# Side-chain swaps in a minibinder against a DUF4333 protein

The target was a DUF4333 domain-containing protein from Actinomycetota.

Target sequence: MVKTLLTSCGAALALSACSFSFGGLDYDRLEEEITKKLDESYSSIDQKVSSVTCPEQSPSPKAGSTFDCTAEVGGQTVRVGVTVKDDDYNVSYETRDTLYELPTVADTLGEEVSKQVGFPVTVDCGEGLKAVEVGTTFDCTASDEQGAERTVQVTAAPVGEDDSWELLDS

Starting binder: MSELEPITLDEYFDLQKDSELISVREDEDGDYIYFIYRPKNKKLSPGGYIYVLVMKDENGELVIVAFLKYKPEEEQ

Predicted complex (target, then binder):
């Protein structure tokens, strides 16, 4: 079998590259791809990723294994789960945390809660950005025009899926 | 003058826990159905009834569109 003639460490000397029998995961390319994808995803909230760090795994990861990268965006840290799909280091990845712009979430919830209860309700989720682990919850406060308050519990969904929420009697 | 106004969050949840369905009526134009409830908590709902307004959507399904009450009389 002819080995890969070029590697990153010994590419010019493919024949002498026997010391590099197998290519590893290209972490720099992975970081670049994740950055591009997240920048596209966060454009709707006018955010760009400031950095993505994928720690080099040692030993090289096997097919089916997983590890996390981290993305820094708007003062928040978003974890990105990477799954190695095969021995050629094709990967899939998805965020483990969903990034929310809390005032925008509040405006949307205000509309949805008001629709459910049939009277005006304002929702306050706080300010700024918040990274929330997928499958966990965070709370917002619903208020009616008379000042009565209730909790709206939001369950974070993966990016691209609808979040769920529940107006609680508390 | 008594006018219908929206209920509050406290009344919304009280209605769900403990109230009695008294009557179901159709609007004069036939566009809406009113479900009339008597809540048990008189401190919260001293004016009596809560009206749940329902309409038929484009698919023929019933959709709640409002929860209403008459305004309490002003204190003298």
């Amino acid at each position: 079998m002819v080995k890969t003639l070029l590697t990153s460490c010994g590419a010019a000397l493919a024949l002498s590259a026997c010391s590099f029998s197998f290519g590893g995961l290209d972490y720099d390319r992975l970081e670049e791809e994740i950055t591009k994808k997240l920048d596209e995803s966060y454009s709707s909230i006018d955010q760009k990723v400031s950095s993505v760090t994928c720690p080099e795994q040692s030993p090289s990861p096997k097919a089916g294994s997983t590890f996390d990268c981290t993305a820094e965006v708007g003062g928040q840290t978003v974890r990105v789960g990477v799954t190695v799909k095969d021995d050629d280091y094709n990967v899939s990845y998805e965020t483990r945390d969903t990034l929310y712009e809390l005032p925008t979430v509040a405006d949307t919830l205000g509309e949805e809660v008001s629709k459910q209860v049939g009277f005006p309700v304002t929702v306050d989720c706080g300010e700024g950005l918040k990274a929330v682990e997928v499958g966990t919850t965070f709370d917002c406060t619903a208020s009616d025009e008379q000042g009565a308050e209730r909790t709206v519990q939001v369950t974070a969904a993966p990016v691209g899926e609808d979040d769920s929420w529940e107006l609680l009697d508390s | 003058m008594s006018e219908l106004e929206p209920i509050t969050l406290d009344e919304y949840f009280d209605l769900q826990k403990d109230s009695e369905l008294i009557s179901v009526r159709e609007d004069e134009d036939g566009d809406y159905i009113y479900f009339i409830y008597r809540p048990k908590n008189k401190k919260l709902s001293p004016g009596g009834y809560i009206y749940v307004l329902v309409m038929k959507d484009e698919n023929g399904e019933l959709v709640i569109v409002a929860f209403l009450k008459y305004k309490p009389e002003e204190e003298q």

All structures and binding changes were computed by a model, not measured.

## 1. Pro6, Leu9 and Phe13

The first mutant changed binder Pro6 to Val, Leu9 to Phe and Phe13 to Tyr. Loop residue Pro6 had touched target Phe119; in the first helix, Leu9 had met target Phe119, Ser143, Asp144, Ala148 and Arg150, and Phe13 target Arg150 and Leu167 through Asp169. Predicted binding was far worse. No reliable pose emerged, leaving the cause unclear.

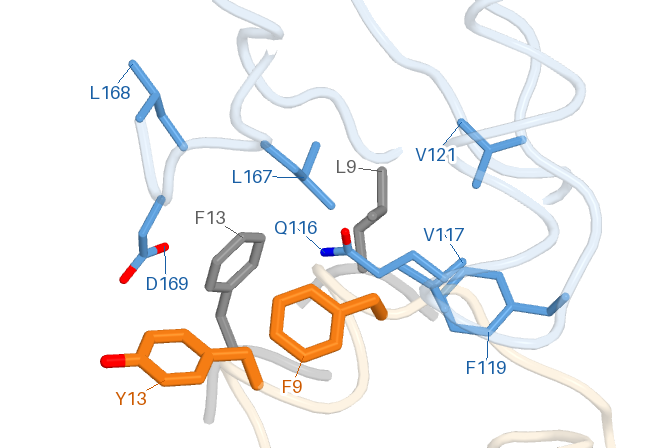
Leu9 to Phe and Phe13 to Tyr overlaid on the parent's pose, with old side chains gray, new ones orange, and target residues including Phe119 and Leu167 blue. These views use one predicted model apiece and draw its polar contacts as dashes; the text counts only contacts that most of the models share.

## 2. Asp10, Phe13 and Phe67

The binder swaps were Asp10 to Glu, Phe13 to Ala and Phe67 to Lys. Helical Asp10 had formed a salt bridge with target Arg150, which Phe13 also touched, while Phe67 on the fourth strand had met target Val117. The mutant ranked far worse and could not be placed reliably. Losing two aromatic rings probably removed important nonpolar surface.

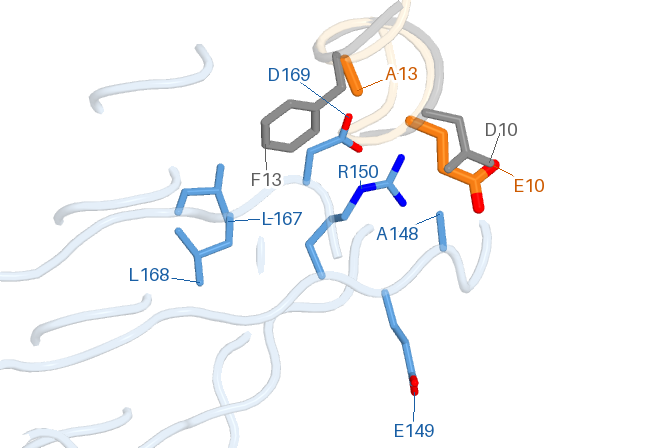
Phe13 to Ala and Asp10 to Glu, overlaid near target Arg150 and Leu167.

## 3. Asp10 and Tyr12

Asp10 to Glu was paired with Tyr12 to His. The binder's helical tyrosine had hydrogen-bonded to target Gln116 and covered Val117 and Phe119. The modelled interface deteriorated sharply, with no dependable pose. Either the longer acid or the smaller, more polar ring could have been responsible.

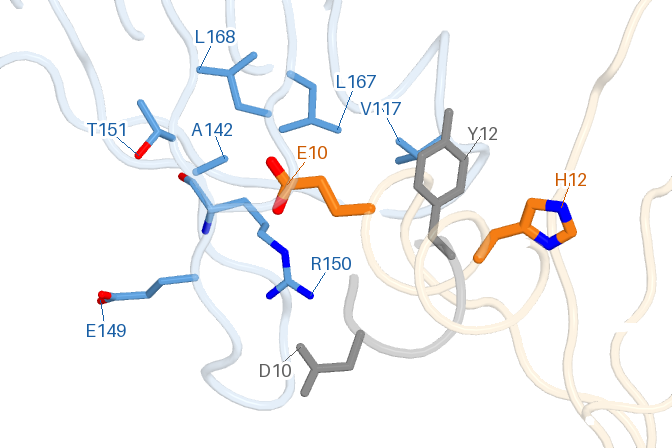
Tyr12 to His and Asp10 to Glu, overlaid near target Val117 and Arg150.

## 4. Leu9, Ala66 and Phe67

This mutant combined Leu9 to Lys, Ala66 to Ile and Phe67 to Trp. On the binder's fourth strand, Ala66 had grazed target Gly118 and Phe67 had touched target Val117. It was predicted to bind far worse. Its placement was uncertain, but burying a charge in leucine's place was plausibly costly.

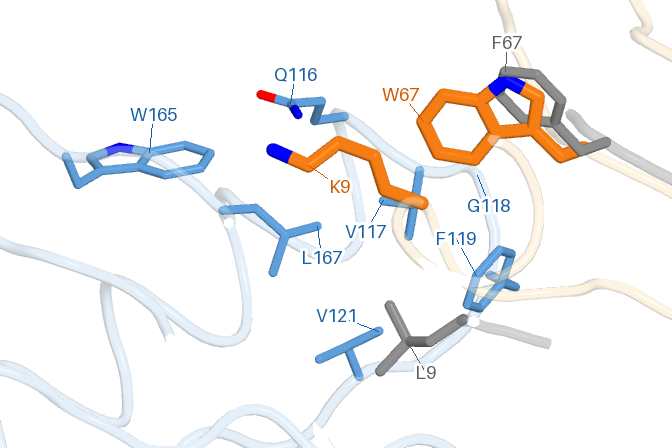
Leu9 to Lys and Phe67 to Trp, overlaid near target Val117 and Phe119.

## 5. Leu9, Phe13 and Lys17

Three swaps altered the binder's first helix: Leu9 to Val, Phe13 to Tyr and Lys17 to Arg. The first two positions had contacted target Arg150, and Lys17 had made a salt bridge with target Asp169. The mutant ranked far worse and lacked a credible pose. Valine, short and poorly suited to helices, may have contributed.

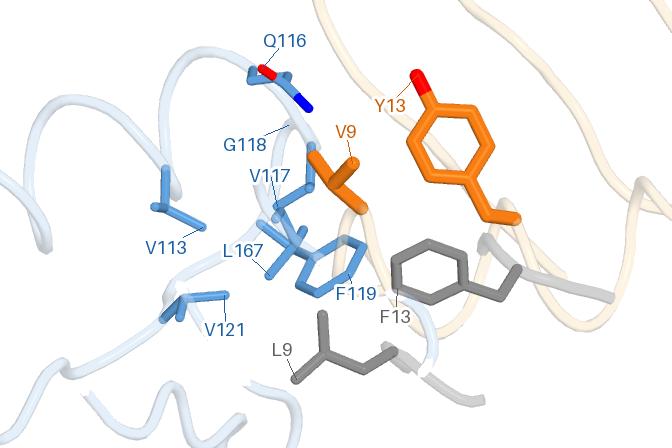
Leu9 to Val and Phe13 to Tyr, overlaid near target Phe119 and Leu167.

## 6. Leu9, Ile64 and Phe67

Next came Leu9 to Phe, Ile64 to Pro and Phe67 to Asn. Binder Leu9 had lain between target Phe119 and Arg150, strand residue Ile64 had no stable contact, and Phe67 had met target Val117. The modelled interface improved, and this mutant became the parent.

Phe9 kept leucine's contacts, including a backbone hydrogen bond to target Asp144, and added Val121, Ala142, Glu149 and Leu167. Binder Asn67 hydrogen-bonded to the backbone of target Val117, and its own backbone bonded to that of Gly118. Binder Pro6 lost contact with target Phe119. Fuller packing and the new hydrogen bonds could both have helped, though neither was isolated.

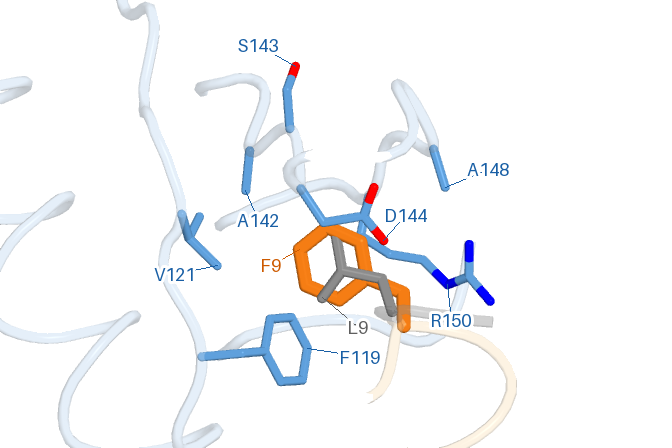
Leu9 to Phe among target Phe119, Val121, Ala142 and Arg150.

## 7. Phe13 and Ala66

Phe13 to Tyr and Ala66 to Leu replaced the binder's ring beside target Leu167 and its methyl near target Gly118. The pair was predicted to impair binding. Tyr13 hydrogen-bonded to the backbone of target Leu168 but lost Leu167, while binder Leu66 gained nothing and Tyr12 lost its bond to target Gln116. The new hydrogen bond apparently did not repay these losses.

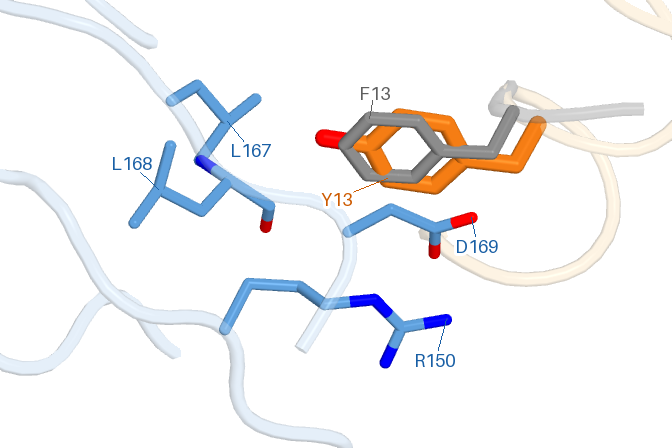
Phe13 to Tyr beside target Arg150, Leu167, Leu168 and Asp169.

## 8. Phe9, Tyr12 and Asn67

The swaps were Phe9 to Asp, Tyr12 to Trp and Asn67 to Lys. Both binder rings had rested on target Phe119, and the asparagine had bonded to the target backbone. Predicted binding fell steeply, and no pose was trustworthy. A carboxylate in phenylalanine's largely nonpolar site was a likely liability.

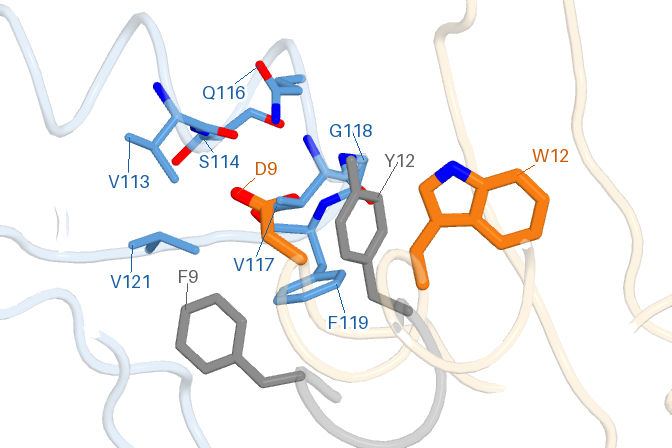
Phe9 to Asp and Tyr12 to Trp, overlaid near target Val117 and Phe119.

## 9. Phe9, Tyr12 and Phe13

Phe9 to Ser, Tyr12 to Lys and Phe13 to Val replaced three binder rings that had all touched target Leu167. The mutant ranked far worse, without a settled pose. Smaller or charged side chains presumably dismantled the helix's hydrophobic face.

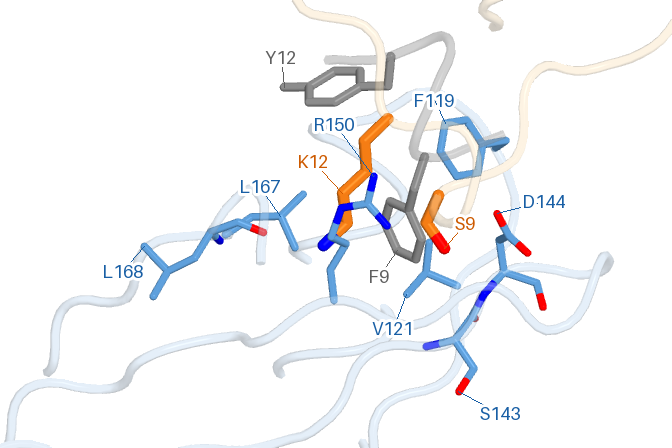
Phe9 to Ser and Tyr12 to Lys, overlaid near target Phe119 and Leu167.

## 10. Ile7, Phe13 and Ala66

This mutant carried Ile7 to Leu, Phe13 to Asn and Ala66 to Met. Binder loop residue Ile7 had touched target Phe119, and Phe13 had spanned target Arg150 and Leu167 through Asp169. The modelled interface deteriorated greatly. Leu7 and Met66 kept their predecessors' contacts, but Asn13 held none steadily, and Tyr12 lost its bond to target Gln116. The missing ring seemed the likeliest cause.

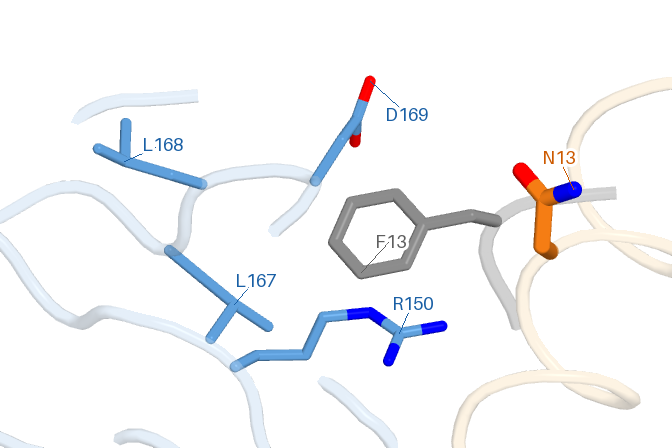
Phe13 to Asn with target Arg150, Leu167, Leu168 and Asp169.

## 11. Ile7, Phe13 and Lys17

Ile7 to Met, Phe13 to Met and Lys17 to Asn changed the binder's loop contact with target Phe119 and both partners of target Asp169. Binding was predicted to be far worse. Met7 still touched target Phe119, but Met13 missed target Leu168, Asn17 only grazed target Asp169, and Asn67 lost its backbone bond to target Gly118. Losing the salt bridge probably compounded the thinner packing.

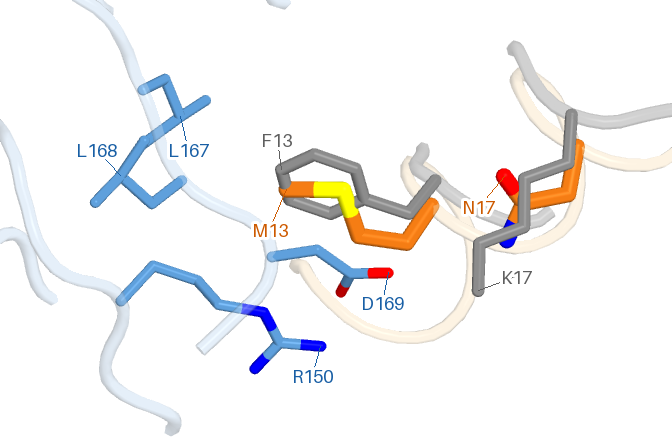
Phe13 to Met and Lys17 to Asn near target Leu167 and Asp169.

## 12. Phe9, Phe13 and Ala66

Here Phe9 to Asp accompanied Phe13 to Trp and Ala66 to Leu. Both binder phenylalanines had contacted target Arg150 and Leu167. The mutant ranked far worse, and its position was unresolved. As in mutant 8, the cost of stripping water from Asp9 offered one explanation, although tryptophan's bulk could also have mattered.

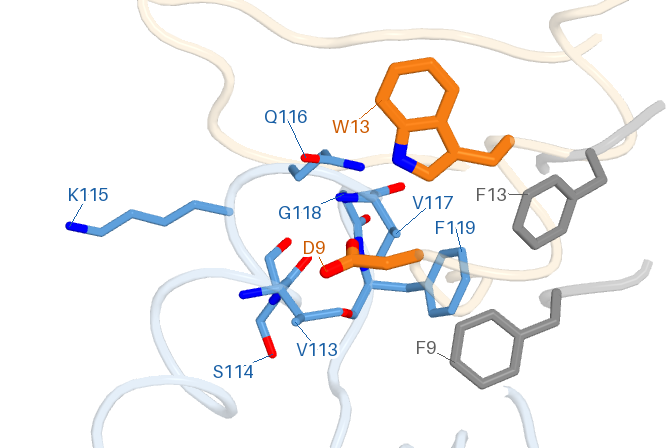
Phe9 to Asp and Phe13 to Trp, overlaid near target Val117 and Phe119.

## 13. Asn41, Asp57 and Glu75

The binder received Asn41 to Asp and Glu75 to Leu in loops, and Asp57 to Arg in its third strand. None of these positions had steadily touched the target. The mutant was predicted to bind better and became the parent. The new residues made no lasting contacts either, and binder Phe9 lost target Ala148 and Glu149, so the contacts did not explain the gain.

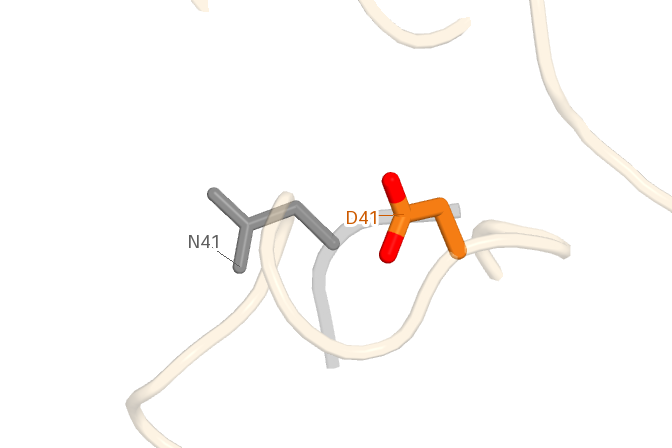
Asn41 to Asp, with the old binder overlaid on the new pose and no target residue near enough to draw.

## 14. Ile7, Asp10 and Lys17

The next swaps were Ile7 to Asn, Asp10 to Asn and Lys17 to Val. These binder positions had engaged target Phe119, Arg150 and Asp169, respectively. The set was predicted to impair binding severely and gave no convincing pose. Neutralizing both salt-bridge partners while making a nonpolar contact polar probably removed too much attraction.

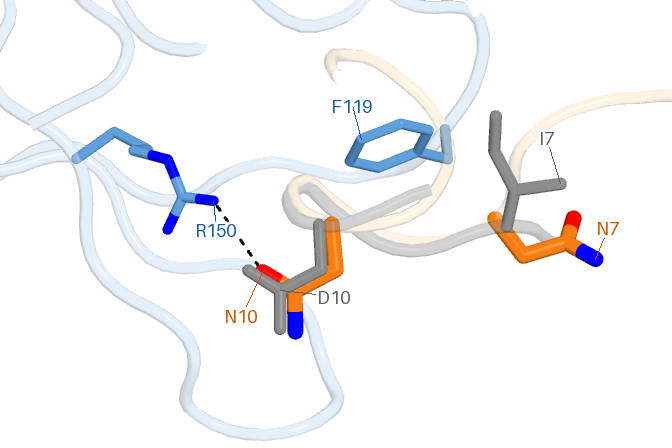
Asp10 to Asn and Ile7 to Asn with target Phe119 and Arg150.

## 15. Tyr12 and Ala66

Tyr12 to Leu came with Ala66 to Thr. In this parent, Tyr12 had lain against target Val117 and Phe119, and Ala66 had brushed target Gly118. The mutant ranked worse. Leu12 kept both contacts and Thr66 gained a hydrogen bond to the target's Gly118 backbone, so the contacts gave no clear reason. A flat ring may have fitted this surface better.

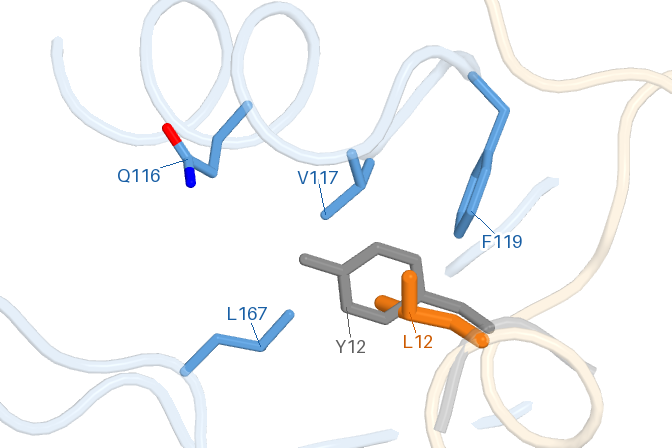
Tyr12 to Leu beside target Gln116, Val117, Phe119 and Leu167.

## 16. Phe9 and Pro64

This mutant combined Phe9 to Met with Pro64 to Val. Binder Phe9 had occupied the site lined by target Phe119, Val121, Ala142 and Arg150, and Pro64 by now had skimmed target Lys115. The modelled interface improved, and both swaps were carried forward.

Met9 kept all the ring's contacts except target Leu167, while Val64 lightly touched target Lys115 through Gly118. Flexible methionine may have fitted the site more easily, or valine may have suited the strand better than proline, which lacks a backbone NH.

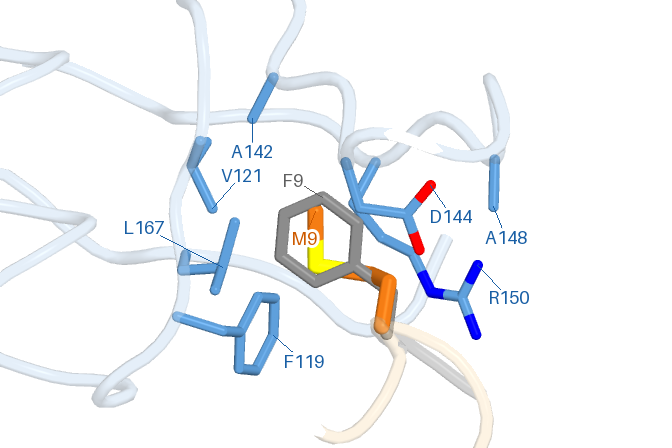
Phe9 to Met among target Phe119, Val121, Ala142 and Arg150.

## 17. Asp10 and Tyr12

Asp10 to Trp and Tyr12 to Trp replaced the binder's salt-bridge partner for target Arg150 and its hydrogen-bond partner for target Gln116. The mutant was predicted to bind far worse. The pose shifted: Trp10 entered Met9's site, Met9 lost target Val121 and Ala142, and Trp12 retained only target Phe119. Extensive packing by Trp10 apparently could not offset the lost salt bridge and displaced helix.

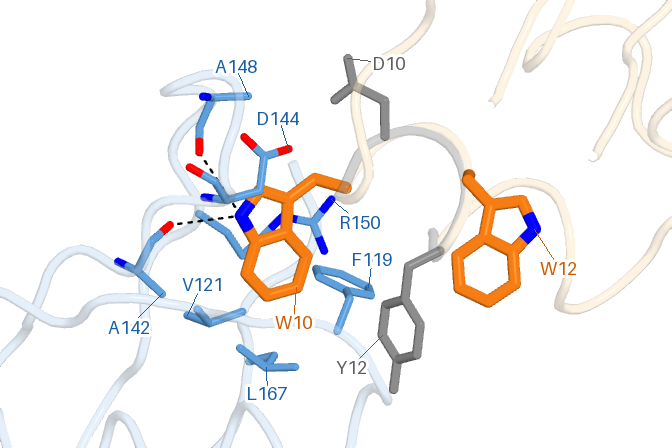
Asp10 to Trp and Tyr12 to Trp with target Phe119, Val121 and Arg150.

## 18. Met9, Val64 and Asn67

The swaps were Met9 to Arg, Val64 to Thr and Asn67 to Asp. Binder Met9 had nestled beside target Arg150, while Val64 had brushed, and Asn67 bonded to, target Val117 and Gly118. The mutant ranked far worse, with no reliable placement. The new arginine may have been repelled by target Arg150, and aspartate's side chain lacked asparagine's hydrogen-bond donor.

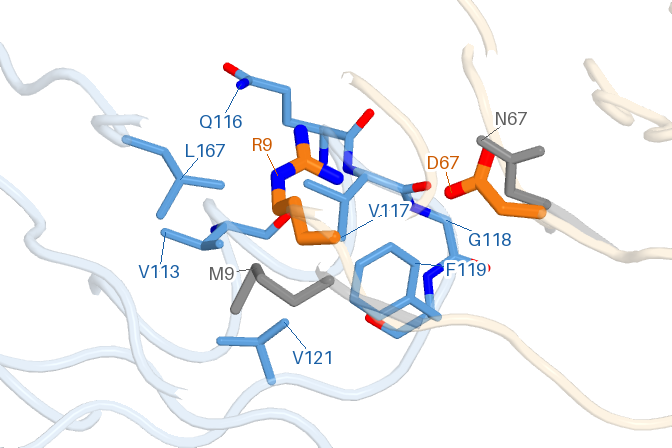
Met9 to Arg and Asn67 to Asp, overlaid near target Val117, Gly118 and Phe119.

## What the predictions favored

Mutant 16 was the best design and ranked far better than the start, with a confidently predicted interface. It carried Leu9 to Met, Asn41 to Asp, Asp57 to Arg, Ile64 to Val, Phe67 to Asn and Glu75 to Leu.

Final binder: MSELEPITMDEYFDLQKDSELISVREDEDGDYIYFIYRPKDKKLSPGGYIYVLVMKRENGELVVVANLKYKPEELQ

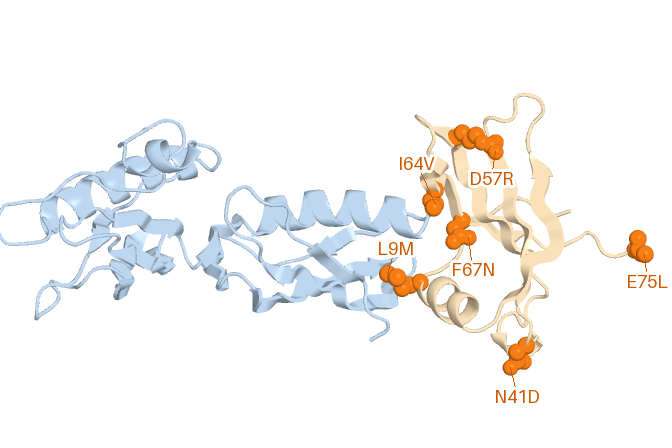
The final complex, with the target pale blue, the binder pale orange and side chains differing from the start as orange spheres.

The predictions favored a binder helix with a hydrophobic face: Met or Phe at position 9 reaching target Val121 and Ala142, Tyr12 over target Val117 and Phe119, and Phe13 against target Arg150 and Leu167. Binder Asp10 and Lys17 flanked this face, pairing with target Arg150 and Asp169. Beyond the helix, nonpolar Ile7 covered target Phe119, and Asn67 hydrogen-bonded to the target backbone at Val117 and Gly118.

Because swaps always came in groups, these preferences remained inferences. The predictions argued against small or charged residues at binder position 9, replacing Tyr12 or Phe13 even with other aromatics, and giving up the salt bridges. No mutant that enlarged binder Ala66 ranked better.